Target, a DUF2249 domain-containing protein from Pseudomonadota (possibly a single domain of it): MTTSSESDLYTTHVFDARGIARRFRHSAIFGALGALQAGEAMRFVNDHDPLPLLDQLRERFGKHIDIRYLQREPGNYVIDFVIV

Starting design, a 75-residue minibinder: SEEEERQLANILKFLRFLLRKGSITKFAKGMSDKEGKYLLRLLAKFARNNGEDELAEALAEAIEEVEEEEEEEEQ

Backbone model:
Amino acid sequence: MTTSSESDLYTTHVFDARGIARRFRHSAIFGALGALQAGEAMRFVNDHDPLPLLDQLRERFGKHIDIRYLQREPGNYVIDFVIV
Amino acid sequence: SEEEERQLANILKFLRFLLRKGSITKFAKGMSDKEGKYLLRLLAKFARNNGEDELAEALAEAIEEVEEEEEEEEQ
């Protein structure tokens, strides 16, 4: 198998957090991420920049998560949380 | 409400992926706090109401496993 050489290949699955009640967002996001394997990513969609969440993800996953902004505009944030 | 149903439907799309890979129990274990368990029950009910019976059953079974593990730890 010769296809493993590309470093930015990963599978993505959309998780749309917009409008989910704030009390449930943390649990749903961490539960979903905990079910992913290396090489898989959550494509997180949100209406606000989730800076506190990103801090928590870095604390929880450390080097095993790669956070990549795809879209960073008010009302439309798209971020890949890549499990490595 | 319609907005709530759309939100739950979006979560269910992600859960269909987890169902295919057999990871619903892992998802449920990551939601073991009180708010997470409530959301799990909402998702199971919503899946059943929308005819997603396999997903609803997997969620229900996963909830039972989380509750059984908590009872064992309390002993």

The site spanned a target strand (His13 to Asp16), the following loop (Arg18 to Ala21) and a helical stretch from Arg23 to Ala35, with Leu36, Gln37 and Glu40 just beyond. The binder's first helix lay along the strand and loop, its second faced the target's Gly31, Ala32 and Ala35, and its third covered the target's Phe24. All structures and binding effects here were computed and would need experiments to confirm them.

In the first step, Lys21→Tyr left the binder's predicted hold looser than that of the starting design, which remained the current lead. Lysine, in helix 1, had formed a salt bridge with the target's Glu40, whereas tyrosine only grazed Gln37 and Glu40. The binder's Phe17 also lost the target's Leu36. Removing a positive charge beside a carboxylate was the likely cost.

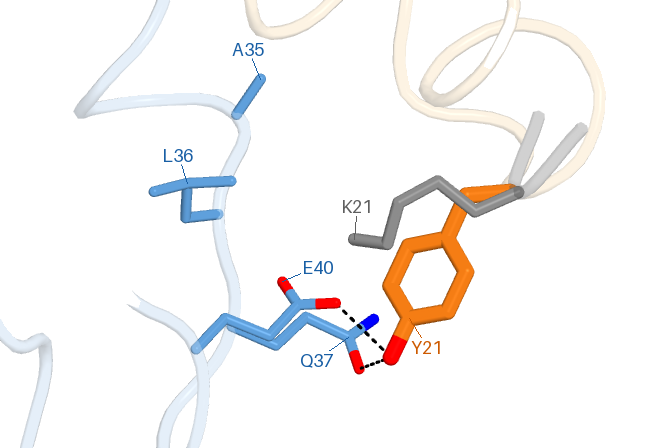
Lys21→Tyr near the target's Gln37 and Glu40, with the old side chain gray, the new one orange and target residues blue. Each close-up shows one of several predicted models, with close polar atoms joined by dashes; a bond that most other predictions lack is treated as absent in the text.

The Phe17→Val variant was modelled to bind about as tightly as the current lead and was not kept. Phenylalanine had reached from helix 1 to the target's His13 and Leu36, while the shorter valine met only His13. The reach to Leu36 therefore seemed dispensable.

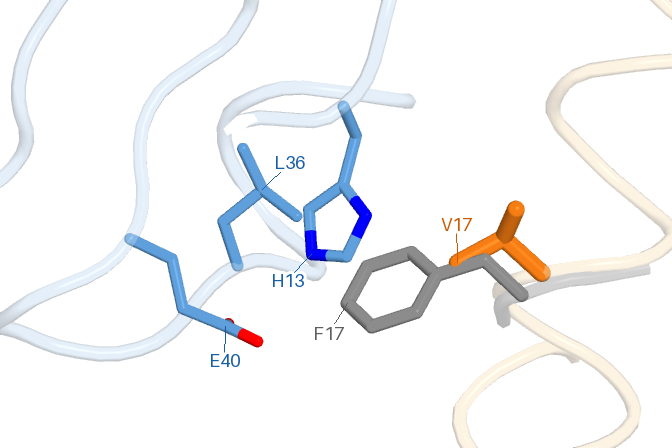
Phe17→Val with the target's His13, Leu36 and Glu40.

With Lys37→Leu, predicted affinity was retained and the current lead stood. Neither side chain at this helix 3 position made lasting contact with the target.

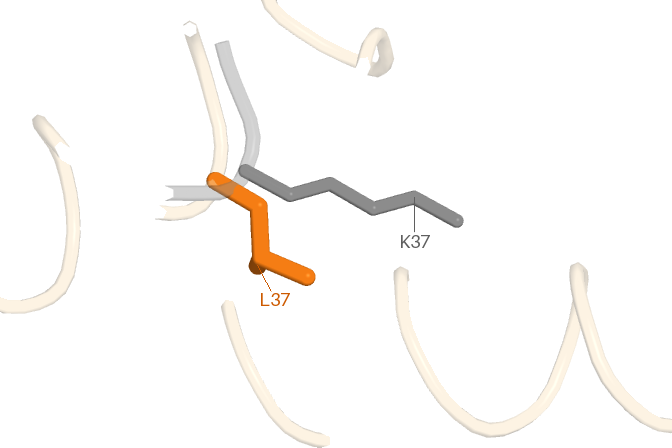
Lys37→Leu, with no target residue near enough to draw.

Asn10→Lys tightened the computed hold, and the variant became the current lead. Asparagine had simply rested against the target's Asp16. Lysine formed a salt bridge with it, lay against Ile20 and hydrogen-bonded to the Arg18 backbone. A long chain ending in an amine appeared well suited to this meeting of carboxylate and loop backbone. Elsewhere, the binder's Ile11 moved from the target's Ile20 to Ala28, its Met31 gained Gly31, and its Asp33 lost a hydrogen bond to Ser27.

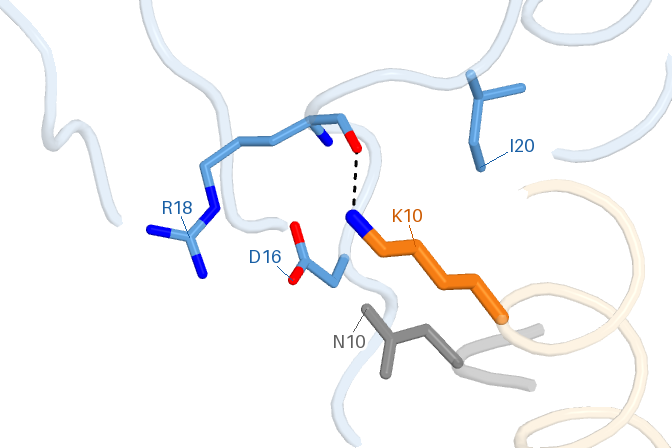
Asn10→Lys with the target's Asp16, Arg18 and Ile20.

The Glu72→Ala complex was predicted to be about as tight as the current lead, so the mutation was dropped. This helix 4 position had no persistent target contact before or after.

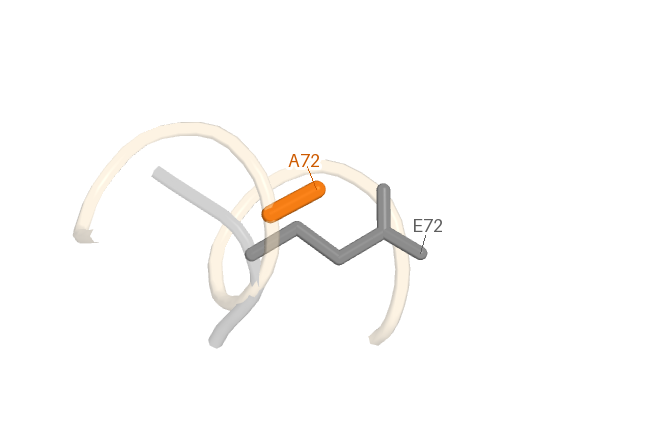
Glu72→Ala, with no target residue within drawing range.

For Met31→Tyr, computed affinity fell far below that of the current lead. Like methionine, tyrosine at this binder loop position lay against the target's Ser27 and Gly31, and it added a hydrogen bond to the Ser27 backbone. The contacts did not explain the loss, though a rigid ring may have fitted poorly so close to the target helix.

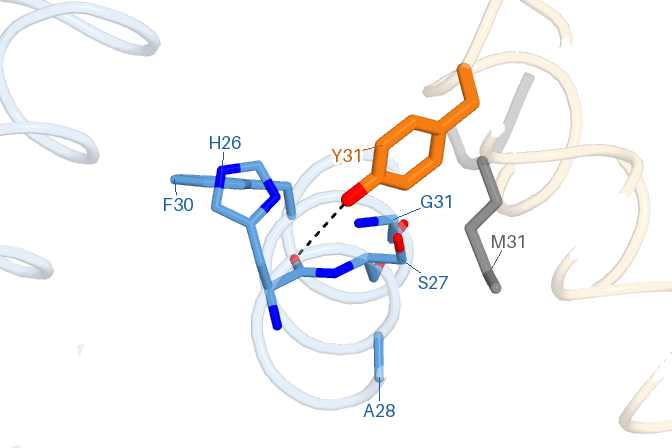
Met31→Tyr beside the target's Ser27, Ala28 and Gly31.

Lys10→Leu loosened the predicted hold relative to the current lead. Leucine touched only the target's Gly19, giving up the Asp16 salt bridge, the Arg18 backbone hydrogen bond and the Ile20 contact. The binder's Ile11 regained Ile20, but nonpolar contact apparently could not replace what the amine had supplied.

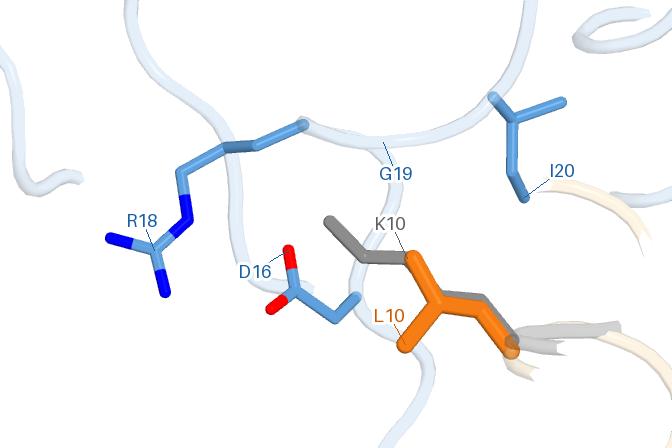
Lys10→Leu with the target's Asp16, Arg18, Gly19 and Ile20.

The Lys10→Trp variant was modelled to bind far less tightly than the current lead. Tryptophan spread over the target's Val14, Phe15 and Asp16 and hydrogen-bonded to the Asp16 backbone, but lysine's salt bridge and Arg18 bond were gone. The binder's Gln7, Ile11 and Phe14 lost contacts with the target's Ala21, Ala28 and Leu36, respectively, suggesting that the bulky ring also unsettled helix 1.

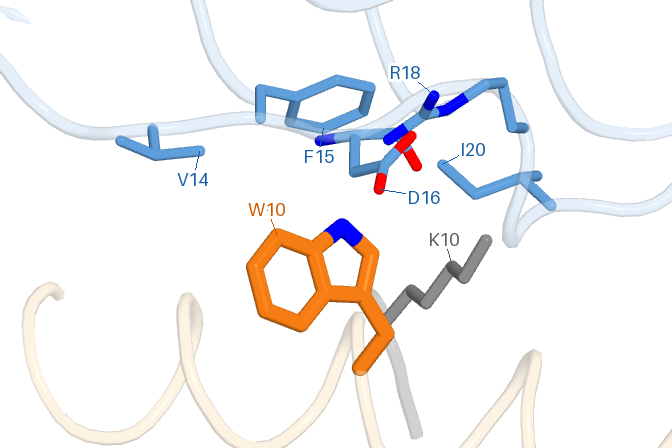
Lys10→Trp with the target's Val14, Phe15, Asp16, Arg18 and Ile20.

With Ile11→Leu, predicted affinity diminished and the current lead stood. Isoleucine had touched the target's Ala28, whereas leucine met Phe15. The neighbouring binder Lys10 lost its Arg18 bond and Ile20 contact, and the binder's Phe14 lost Leu36, although its Asp33 regained the bond to Ser27. Merely moving a methyl branch seemed to alter how helix 1 sat.

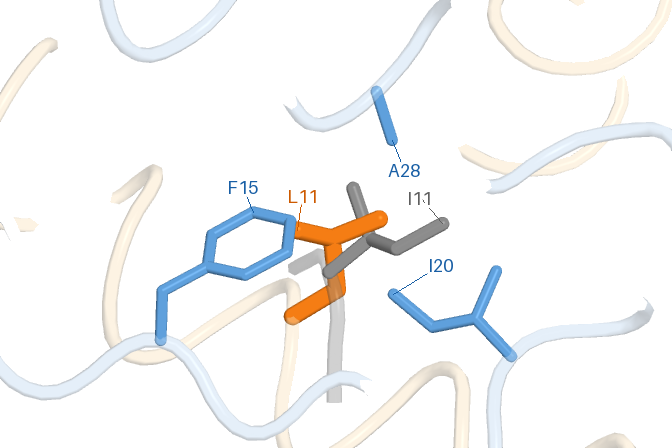
Ile11→Leu among the target's Phe15, Ile20 and Ala28.

Phe17→Met gave a tighter computed hold and was carried forward. Methionine kept the contact with the target's His13 but not with Leu36, and the binder's Lys21 no longer pressed against Glu40, though their salt bridge remained. A flexible nonpolar chain may have fitted the histidine better, but the contacts did not show why methionine outdid valine.

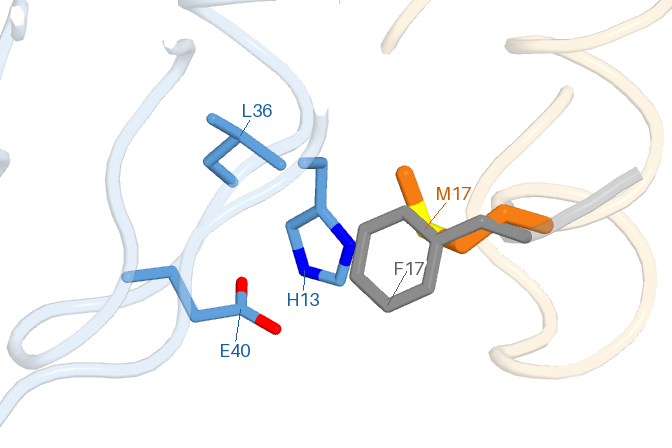
Phe17→Met with the target's His13, Leu36 and Glu40.

The Phe27→Trp complex was predicted to be much weaker than the current lead. Both rings reached from helix 2 to the target's Gly31 and Ala32, and tryptophan added a hydrogen bond to the Ala28 backbone, so no lost contact accounted for the drop. These small target residues let a ring approach the helix closely, and the larger indole may have crowded it.

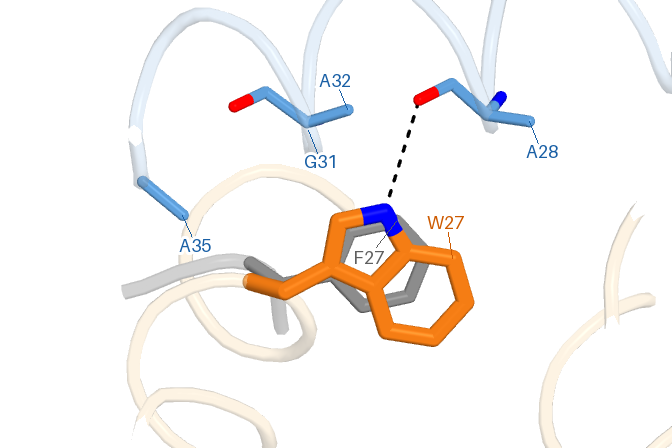
Phe27→Trp against the target's Ala28, Gly31, Ala32 and Ala35.

For Ser23→Arg, modelled affinity improved, giving a new current lead. Serine, in helix 2, had scarcely reached the target's Ala35. Arginine lay along Ala35 and Gln37, hydrogen-bonded to the Ala35 backbone and to Gln37, and formed a salt bridge with Glu40, while the binder's Lys21 lost its own. Arginine's length and guanidinium group probably let it serve the end of the target helix and the nearby acid at once.

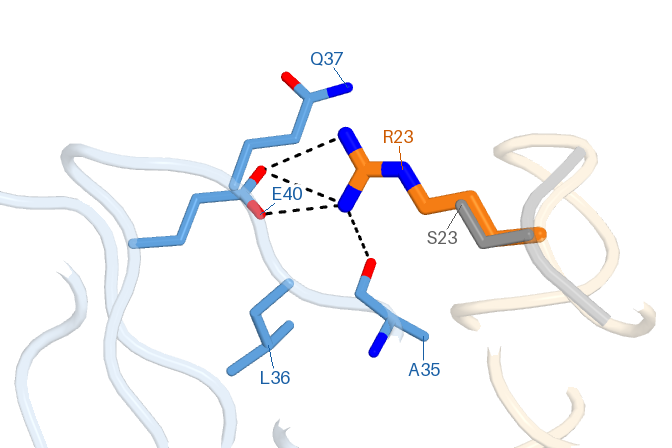
Ser23→Arg with the target's Ala35, Leu36, Gln37 and Glu40.

Glu4→Gln left the predicted hold about as it was and was not adopted. Glutamate, early in helix 1, had leaned on the target's Phe24, which glutamine only brushed. Neither that contact nor the charge seemed to contribute much.

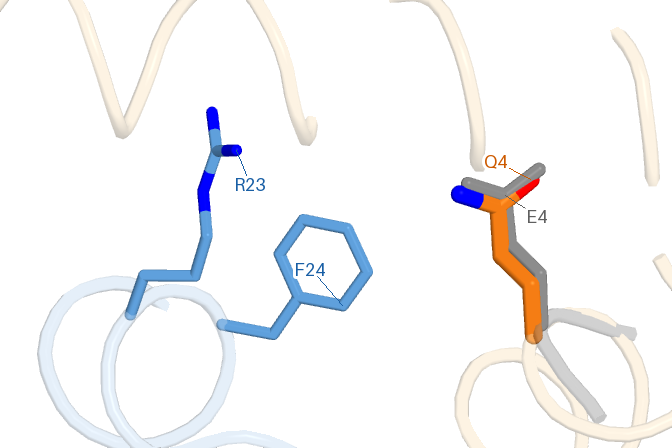
Glu4→Gln near the target's Arg23 and Phe24.

The Leu39→Ala variant was computed to bind less tightly than the current lead. Leucine had reached from helix 3 to the target's Phe24 and Ala28, while alanine kept only Phe24. The binder's Lys10, Ile11 and Phe14 each lost contact as well, and gains at its Lys21, Met31 and Asp33 did not compensate. The smaller side chain probably left a nonpolar space underfilled.

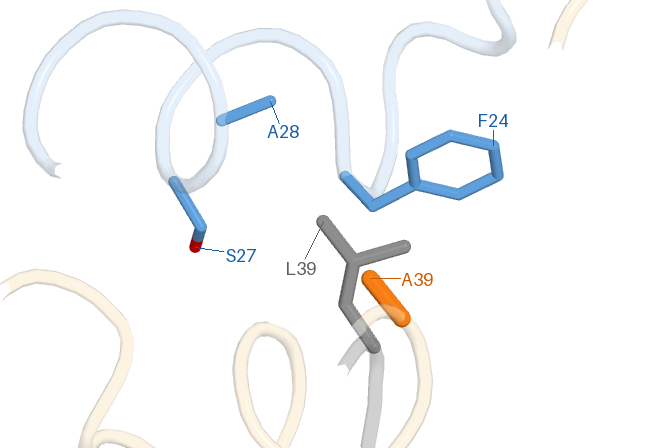
Leu39→Ala with the target's Phe24, Ser27 and Ala28.

With Lys10→Tyr, predicted affinity dropped sharply from that of the current lead. Tyrosine touched only the target's Gly19, forfeiting lysine's interactions with Asp16, Arg18 and Ile20. As with tryptophan, the binder's Gln7 lost its hydrogen bond to the target's Ala21 backbone. Both aromatics thus appeared to add a steric cost to the loss of charge.

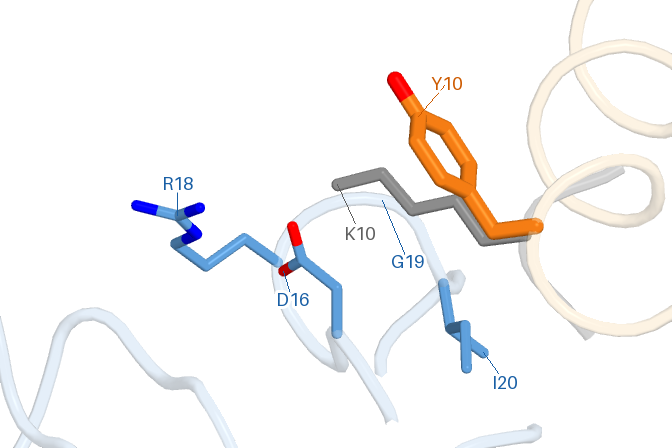
Lys10→Tyr with the target's Asp16, Arg18, Gly19 and Ile20.

Met17→Phe, a reversion, loosened the modelled hold, so methionine stayed. The ring kept the target's His13 and recovered Leu36, but the binder's Phe14 lost Val14 and its Leu39 lost Ala28. This agreed with the earlier comparison, in which reaching Leu36 from here had brought no advantage.

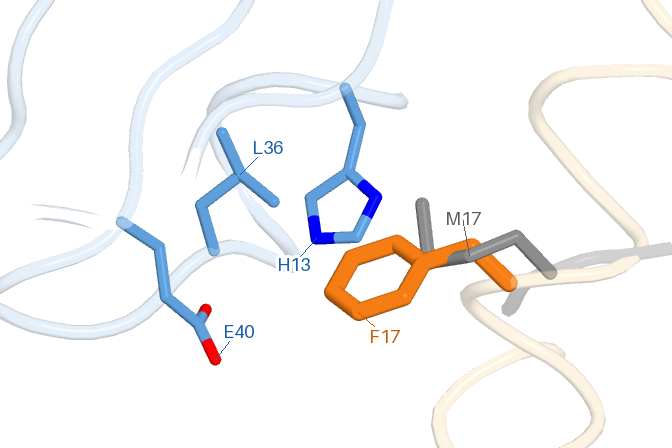
Met17→Phe with the target's His13, Leu36 and Glu40.

The Glu35→Trp variant was predicted to bind more tightly and became the current lead. Glutamate, in helix 3, had only skimmed the target's Arg23 and Ser27, whereas tryptophan settled against that arginine. An indole offers arginine a broad face, plausibly with cation–π attraction. The binder's Lys21 also regained its salt bridge to Glu40, its Phe27 reached Ala28 and its Asp33 bonded to His26, while its Met31 lost Gly31.

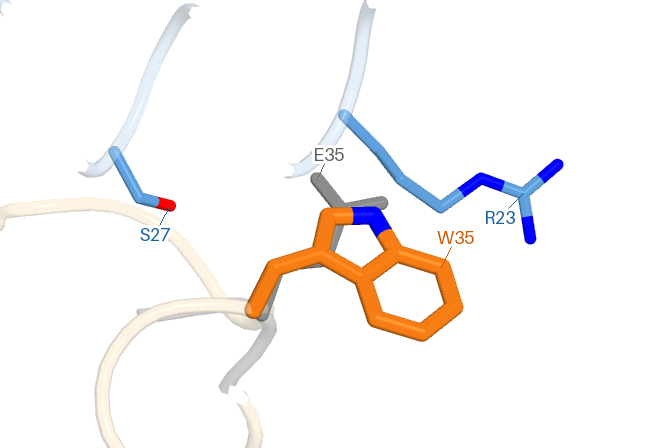
Glu35→Trp with the target's Arg23 and Ser27.

For Met17→Gln, computed affinity fell steeply from that of the current lead. Glutamine replaced nonpolar contact with the target's His13 by a hydrogen bond, and the binder's Gln7 gained one to the Gly19 backbone. Since valine, phenylalanine and methionine had all been tolerated, the position seemed to need a nonpolar side chain, perhaps because one bond could not repay the amide's loss of water.

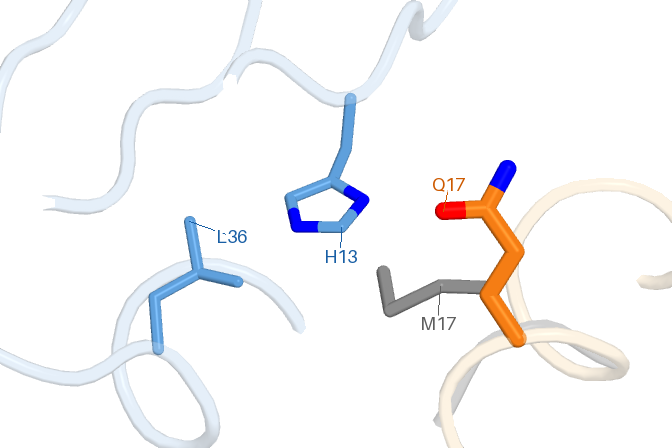
Met17→Gln with the target's His13 and Leu36.

Lys26→Asp left the predicted hold about the same, and the current lead stood. Both side chains rested against the target's Ala35 from helix 2, which suggested that charge mattered little beside this neutral residue.

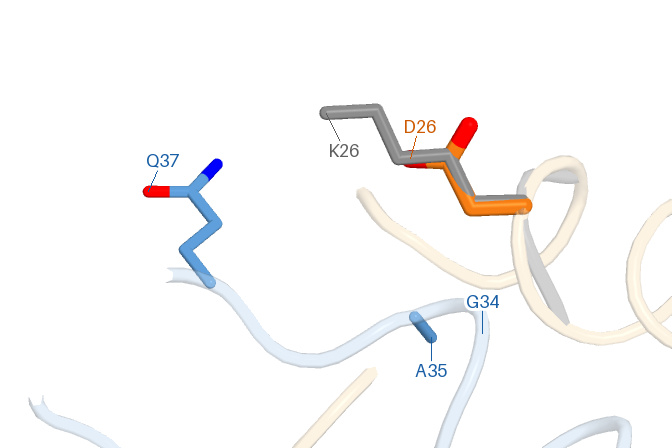
Lys26→Asp near the target's Gly34, Ala35 and Gln37.

The best design carried Asn10→Lys/Phe17→Met/Ser23→Arg/Glu35→Trp. It was predicted to bind far better than the start, with a confidently modelled interface.

Final design: SEEEERQLAKILKFLRMLLRKGRITKFAKGMSDKWGKYLLRLLAKFARNNGEDELAEALAEAIEEVEEEEEEEEQ

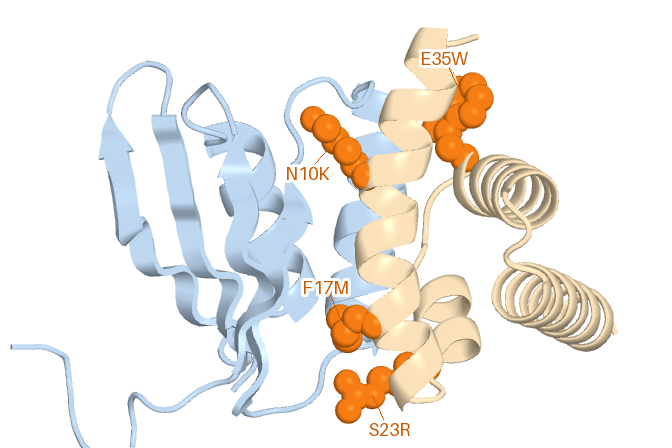
The final complex, with the target pale blue, the binder pale orange and side chains that differ from the start as orange spheres.

The predictions favored a nonpolar centre bordered by long, positively charged side chains. At the borders, the binder's Lys10 engaged the target's Asp16 and Arg18 backbone, while its Arg23 engaged Ala35, Gln37 and Glu40, sharing that acid with Lys21. In the centre, the favored binder residues were isoleucine at 11 and leucine at 39 near the target's Ala28, phenylalanine at 27 over Gly31 and Ala32, and flexible methionines at 17 and 31 against His13 and Ser27. Tryptophan at binder position 35 was preferred to glutamate against the target's Arg23. The binder's Gln7, Phe14, Leu18, Asp33, Tyr38 and Leu42 also formed part of the interface, as did Gly30 and Ser32 through hydrogen bonds to the target's Arg60, but none was varied.

The predictions disfavored uncharged replacements for the binder's lysines at 10 and 21, especially aromatics at 10, along with a polar amide at 17, bulkier side chains at 27 and 31, altered branching at 11 and truncation at 39. The mutations tried at 4, 26, 37 and 72 made little difference. A new hydrogen bond was no sign of improvement in itself, since several of the largest predicted losses came with one.